Side-chain substitutions in a minibinder against Arabidopsis ATP synthase subunit d

Target, mitochondrial ATP synthase subunit d from Arabidopsis thaliana: SGAGKKIADVAFKASRTIDWDGMAKVLVTDEARREFSNLRRAFDEVNTQLQTKFSQEPEPIDWDYYRKGIGAGIVDKYKEAYDSIEIPKYVDKVTPEYKPKFDALLVELKEAEQKSLKESERLEKEIADVQEISKKLSTMTADEYFEKHPELKKKFDDEIRNDNWGY

Starting binder, 74 residues in three helices: MSEKLEKLVEALRRFKRVVEEESGGYSPAAYAKMFEALAELEMAAFEIVGDEEDRERLFRVFDEVVEELKRSLS

Here is the predicted structure of the unmutated complex.
């Protein structure tokens, strides 16, 4: 049906949600810029994979070439520009109110991630339990049916005994 | 501040809900929904960050999650 176009719209919207250029402009340390580059690369790779999996005949893309050229070159250029610019030492004047709230949110993010993993494990067990119950109910229903129709049970048992399994 | 924090909490709840609803699912549609929710969550979290060390932690945590999503798409 129309699911394919709707999925492409979602992937396209996600790729426009993050203001990469805006983030890059406010980063100060080399460590933050390195982690940013890693994250940007990972996002670009997922976006490309999603677009490729929704394309019927995608052209092959040399991802190794782009990864090698884009990641290293960008980081080196930012580091070079940063080192060559005399910038006043940034003194983090973040108010005390803000930092404890941010640290709490990072804890909540990690807890939510762990909860999501535990929920997936719980759901897998629930699915397995439901499948087992459904199989038992199907067996019980067949047994109950054959109690009312002994003649059919005899026919079914004879077919099993004669290797007429229906495979 | 309060508005940005509320937006982050809501984005986090939405991400958790999407993961729960799509768990066990492995269709491109499920991954696209998770990817969108993750992008919104990352942007909301970044808007409250002012400290470079916090930015490093934010990017590192999200990189781990996005790499897991990428691995699942393989």
């Amino acid at each position: 049906s129309g699911a394919g176009k709707k999925i492409a719209d979602v992937a396209f919207k996600a790729s426009r949600t993050i203001d990469w250029d805006g983030m890059a402009k406010v980063l100060v340390t080399d460590e933050a810029r390195r982690e940013f580059s890693n994250l940007r690369r990972a996002f670009d790779e997922v976006n490309t994979q999603l677009q490729t999996k929704f394309s019927q005949e995608p052209e092959p893309i040399d991802w190794d070439y782009y990864r090698k050229g884009i990641g290293a070159g960008i980081v080196d250029k930012y580091k070079e520009a940063y080192d060559s610019i005399e910038i006043p030492k940034y003194v983090d004047k973040v108010t005390p109110e803000y930092k404890p709230k941010f640290d709490a949110l990072l804890v909540e993010l990690k807890e939510a991630e762990q909860k999501s993993l535990k929920e997936s494990e719980r759901l897998e067990k629930e699915i397995a339990d439901v499948q087992e119950i459904s199989k038992k109910l199907s067996t019980m229903t067949a047994d109950e049916y054959f109690e009312k129709h002994p003649e059919l049970k005899k026919k079914f048992d004879d077919e099993i005994r004669n290797d007429n399994w229906g495979y | 501040m309060s508005e940005k924090l509320e937006k982050l909490v809501e984005a986090l709840r939405r991400f958790k809900r999407v993961v729960e609803e799509e768990s066990g699912g492995y269709s491109p549609a499920a991954y696209a929904k998770m990817f969108e929710a993750l992008a919104e969550l990352e942007m909301a979290a970044f808007e409250i960050v002012g400290d470079e060390e916090d930015r490093e932690r934010l990017f590192r945590v999200f990189d781990e999650v996005v790499e897991e999503l990428k691995r699942s798409l393989s």

The site is mostly helical. Binder helices 2 and 3 lie against the target between I7 and F54, covering hydrophobic residues such as I18, M23, L39, F43 and V46, with hydrogen bonds around the V28–T29 loop and salt bridges to E35 and E45. Helix 1 touches target L109. All structures and binding effects here are computed predictions, with no experimental measurement behind them.

Each trial makes one substitution in the parent, meaning the best design so far.

1. F to L at position 35, in helix 2. The phenylalanine sits against target A14, F43, V46, N47 and L50. This substitution is expected to lower affinity sharply. No reliable pose emerges, but leucine is probably too small to fill the space the ring occupies.

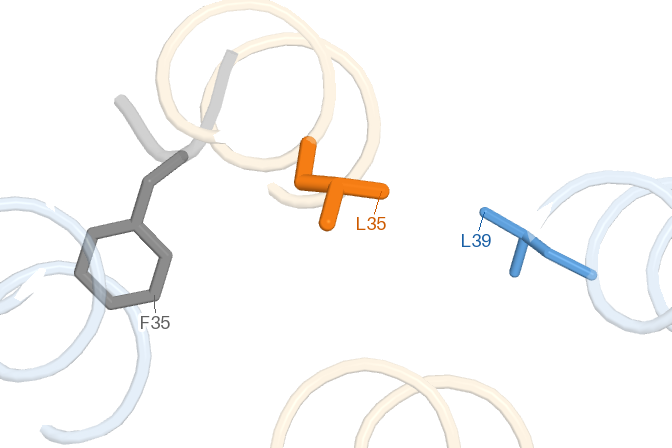
F to L at position 35 near target L39, with the parent overlaid on the new pose, the old side chain gray, the new one orange and target residues blue. Here and below, any dashes link polar atoms that lie close in one sampled model; the text counts only contacts that most of the models share.

2. V to G at position 49, in the loop after helix 2. The valine has no steady target contact. The model says glycine greatly weakens the interface. The binder's placement becomes uncertain, possibly because a floppier loop holds the helices together less well.

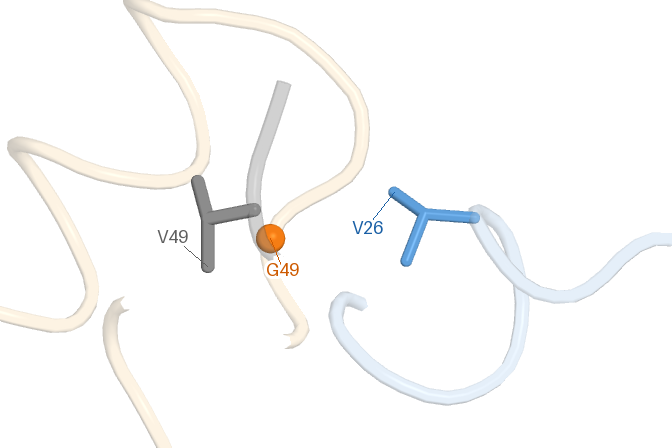
V to G at position 49, with target V26.

3. A to I at position 45, a helix 2 site with no consistent partner on the target. With this change, the predicted complex weakens severely. There are no trustworthy new contacts to read, though the branched side chain may crowd the binder's own core.

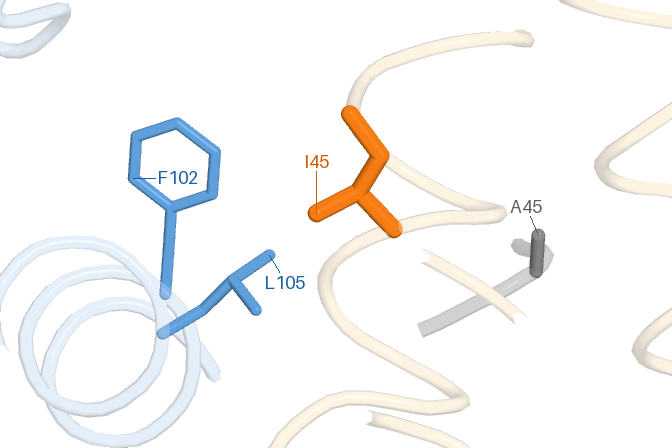
A to I at position 45, with target F102 and L105.

4. E to M at position 20, in helix 1. The glutamate makes no lasting contact with the target. The variant shows a large loss of predicted affinity. Its pose is unresolved, and the contacts do not explain the loss.

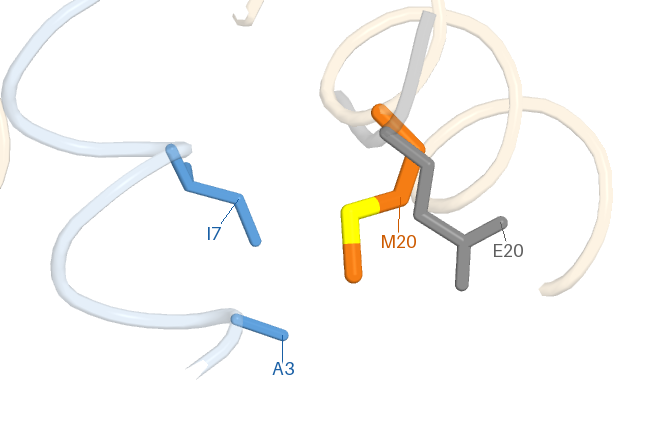
E to M at position 20, with target A3 and I7.

5. M to Y at position 43, in helix 2, where methionine rests on target I18 and M23. With tyrosine in place, the target is predicted to be engaged far worse than by the parent. No convincing arrangement is found. A rigid ring with a polar tip may not fit where a flexible chain does.

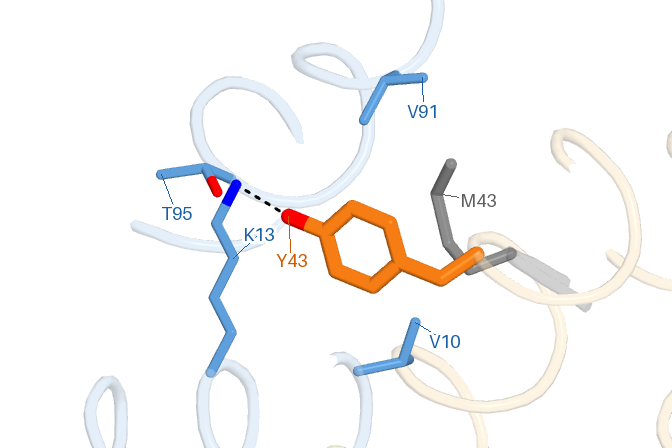
M to Y at position 43, with target V10, K13, V91 and T95.

6. L to F at position 73, at the end of helix 3. The leucine touches target Q49 and L50, and its backbone hydrogen-bonds to K53. Next to the parent, this variant is predicted to bind far worse. The model cannot place it reliably, perhaps because the ring is too bulky here.

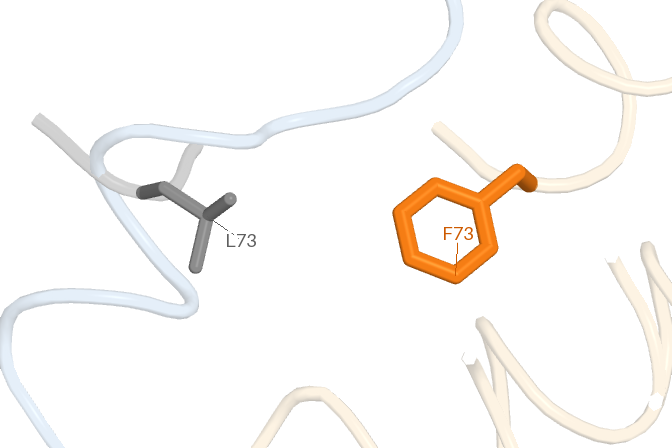
L to F at position 73, with no target residue close enough to draw.

7. D to I at position 54, in helix 3. The aspartate has no regular target contact. Isoleucine is expected to lower affinity substantially. The binding mode is unclear. Aspartate often stabilizes the first turn of a helix, so the cost may lie in the binder's fold.

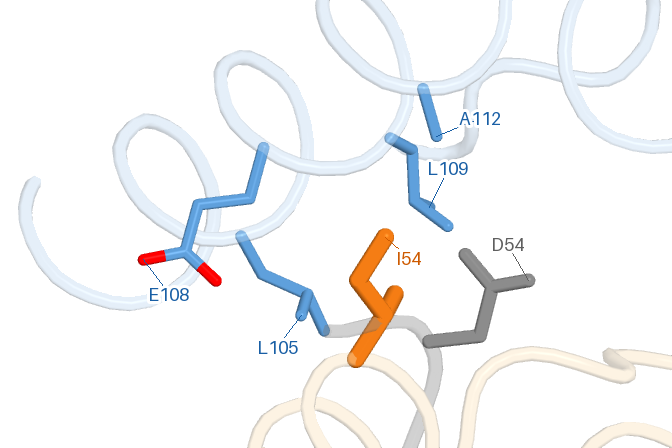
D to I at position 54, with target L105, E108, L109 and A112.

8. D to F at position 54 replaces that same aspartate. The model says this weakens the interface, though less than isoleucine does. Again the pose is uncertain. Both results would fit a position that prefers a polar or charged side chain.

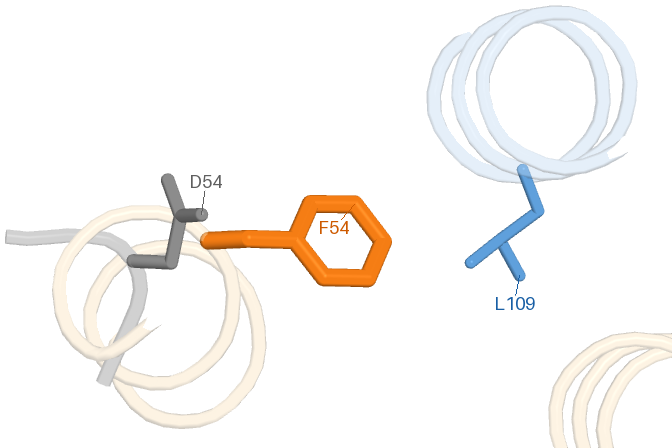
D to F at binder position 54, with target L109.

9. E to L at position 42, in helix 2, where glutamate touches only target L39. Owing to this substitution, the modelled complex strengthens greatly, and the variant becomes the parent. The pose shifts, L42 meets target W20, M23, L39 and F43, and binder M43 picks up target T17. The likely gain comes from replacing a charge with a nonpolar side chain beside a hydrophobic pocket.

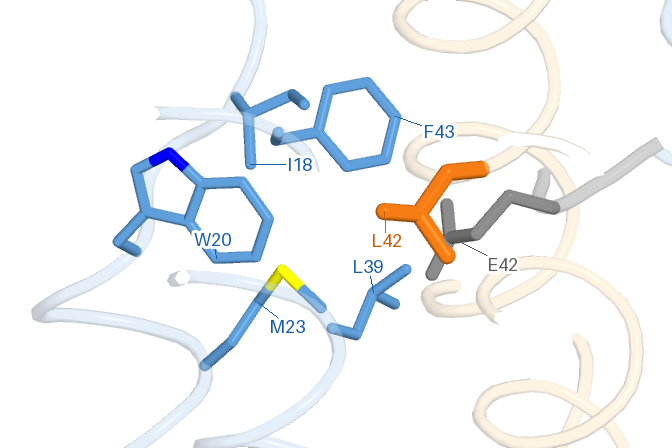
E to L at position 42, with target I18, W20, M23, L39 and F43.

10. A to M at position 39, in helix 2. The alanine lies against target A14, T17 and I18. The result is a large drop in predicted affinity. No dependable pose remains, which suggests that the helices approach too closely here to admit a long side chain.

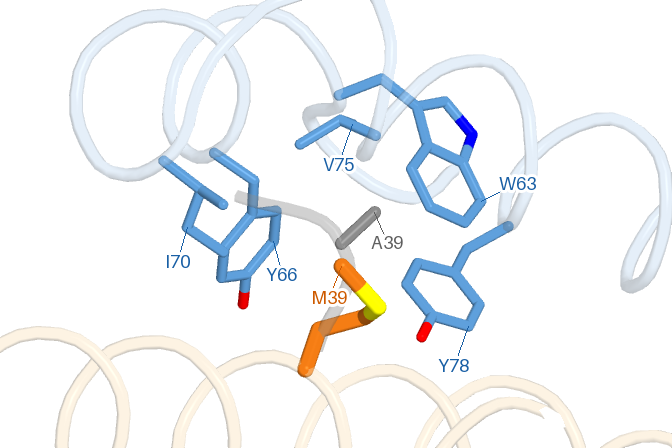
A to M at position 39, with target W63, Y66, I70, V75 and Y78.

11. G to Y at position 25, in the loop after helix 1, where glycine has no steady target partner. With tyrosine in place, predicted engagement is about as good as the parent's, and the parent stays. In a shifted pose, the ring reaches target I87, V91 and D92 and helix 1 gains contacts. Helix 2 loses contacts with target V10, A14 and T17, which may cancel the gains.

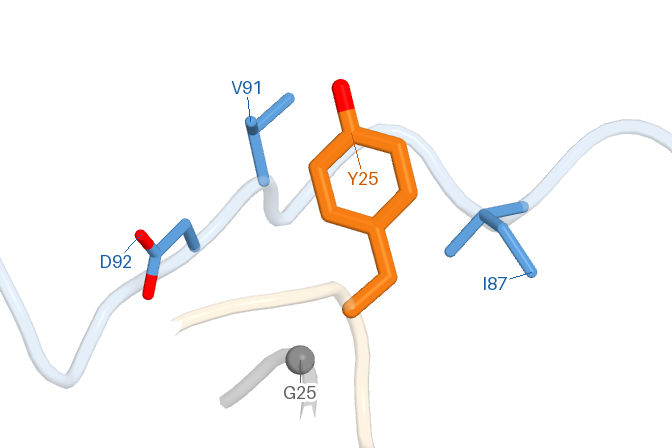
G to Y at position 25, with target I87, V91 and D92.

12. Y to A at position 26, in the same loop and also without a stable target contact. Next to the parent, the variant is predicted to bind about equally well, and it is not kept. The binder moves, and A26 touches target L137 and makes a backbone hydrogen bond to T141. Packing on target V10, E45 and Q49 is reduced, apparently an even trade.

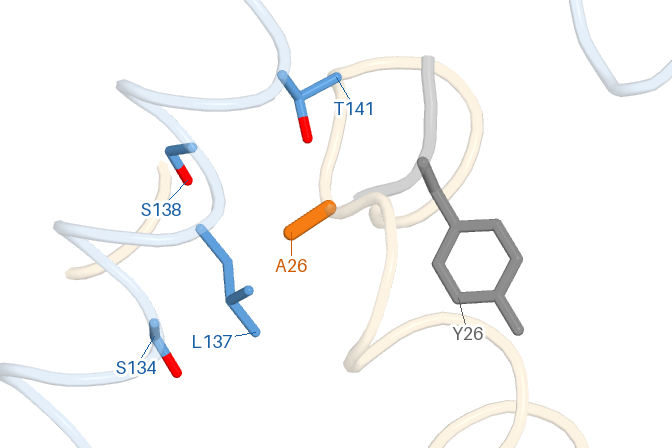
Y to A at position 26, with target S134, L137, S138 and T141.

13. E to L at position 52, early in helix 3. The glutamate lies against target V28 and T29 and hydrogen-bonds to the V28 backbone. Leucine is expected to lower affinity. The pose changes, leaving L52 against target A112 and K115. A nonpolar side chain cannot make that hydrogen bond, so an anchor is probably lost.

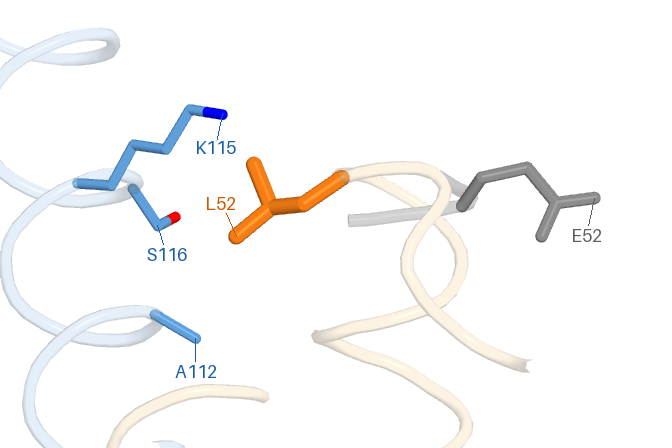
E to L at position 52, with target A112, K115 and S116.

14. L to I at position 42, where leucine contacts target W20, M23, L39 and F43. The model says isoleucine weakens the interface. In an altered pose it keeps target L39 and F43 and adds I18, but misses W20 and M23. Branching next to the backbone seems to suit this pocket less well.

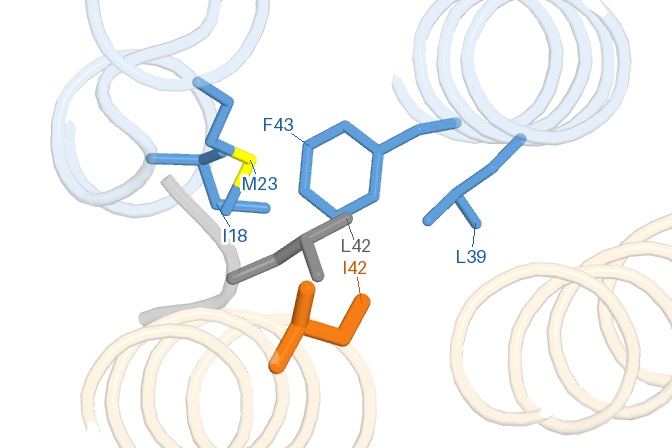
L to I at position 42, with target I18, M23, L39 and F43.

15. A to N at position 37, in helix 2, where alanine has no persistent target contact. With this substitution the predicted complex strengthens slightly, and N37 joins L42 in the parent. The asparagine touches target T95, and the pose shifts so that helix 1 meets target F102, L105 and L109. The benefit may come from that broader contact as much as from asparagine itself.

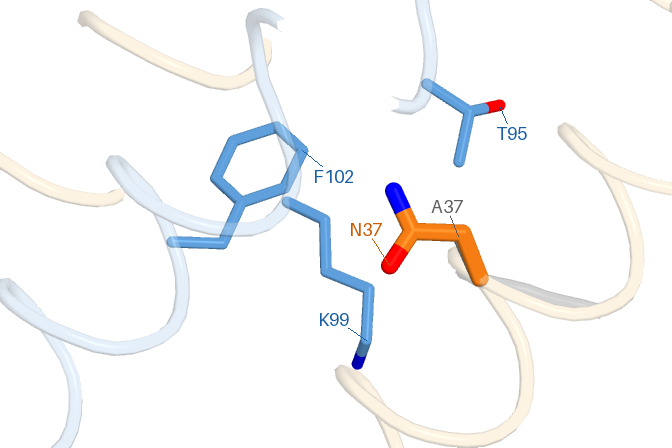
A to N at position 37, with target T95, K99 and F102.

16. L to S at position 73. The leucine now touches target Q49, L50 and F54, with its backbone bonded to K53. Predicted affinity is about level, so the parent stays. Serine keeps the backbone bond and adds hydrogen bonds to target Q49. These may offset the lost packing without the bulk of phenylalanine.

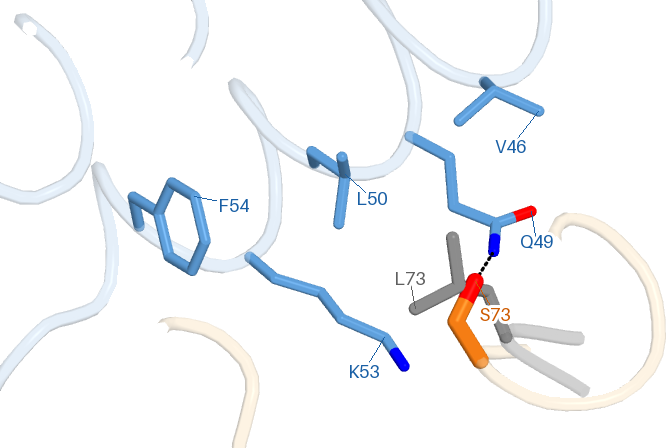
L to S at position 73, with target V46, Q49, L50, K53 and F54.

17. L to F at position 42. In the current parent, leucine touches only target L39 and F43. With phenylalanine in place, the target is predicted to be engaged slightly better, and F42 is carried forward. The ring contacts target W20, M23, F36 and L39, probably reaching farther across the pocket than either leucine or isoleucine.

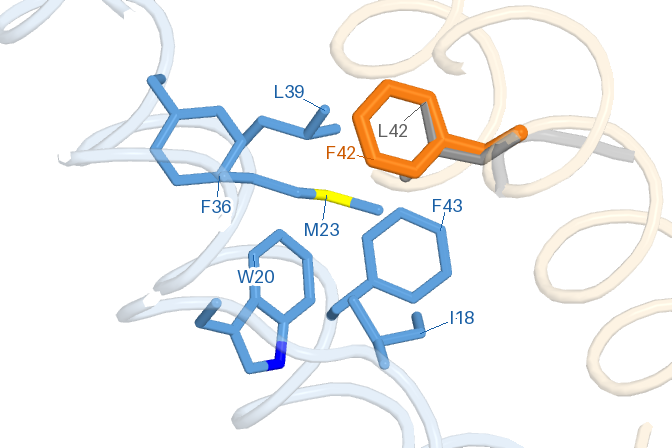
L to F at position 42, with target I18, W20, M23, F36, L39 and F43.

18. A to V at position 11, in helix 1, where alanine touches target F102. Next to the parent, the variant is expected to bind about equally well, and it is not adopted. Valine adds target Y98, K101 and L105, but binder K4 loses its packing on target E108, L109 and A112. Contact seems to be redistributed with little net benefit.

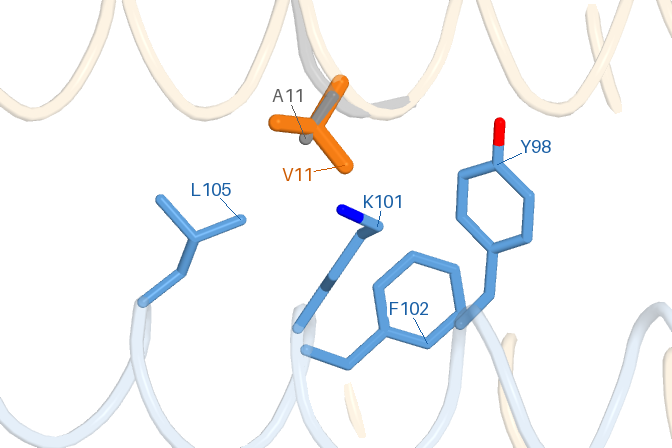
A to V at position 11, with target Y98, K101, F102 and L105.

The best design overall comes from trial 17 and carries A to N at position 37 and E to F at position 42. It is predicted to bind far better than the start, with moderate confidence in the modelled interface.

Final binder: MSEKLEKLVEALRRFKRVVEEESGGYSPAAYAKMFENLAELFMAAFEIVGDEEDRERLFRVFDEVVEELKRSLS

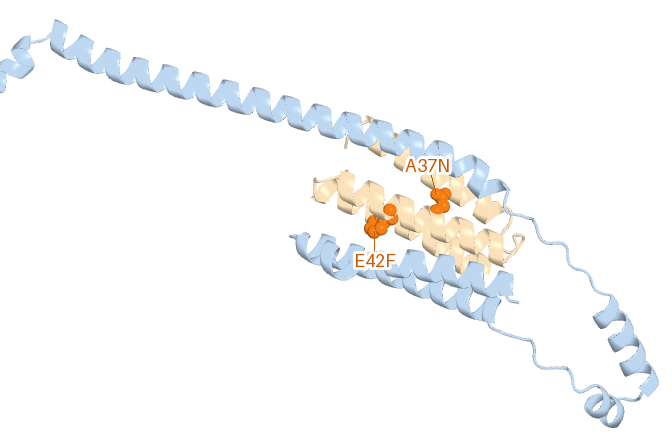
The final complex, with the target pale blue, the binder pale orange and the changed side chains N37 and F42 as orange spheres.

The predictions favor, above all, a large hydrophobic side chain at binder position 42, facing the target pocket around W20, M23 and L39. Phenylalanine does slightly better than leucine, and isoleucine does worse. Nearby, they favor keeping aromatic F35, small A39 and flexible M43, with E52 hydrogen-bonding to the target's V28–T29 loop. Polar N37, which lies against target K99 in the final model, adds a little. Position 73 accepts leucine or serine, but phenylalanine is strongly disfavored.

The predictions argue against extra bulk at binder positions 39, 43 and 45, glycine at 49, and hydrophobic replacements for E20, E52 or D54. Several of these positions have no steady target contact when tested, so a residue is not free to change just because it lies outside the interface.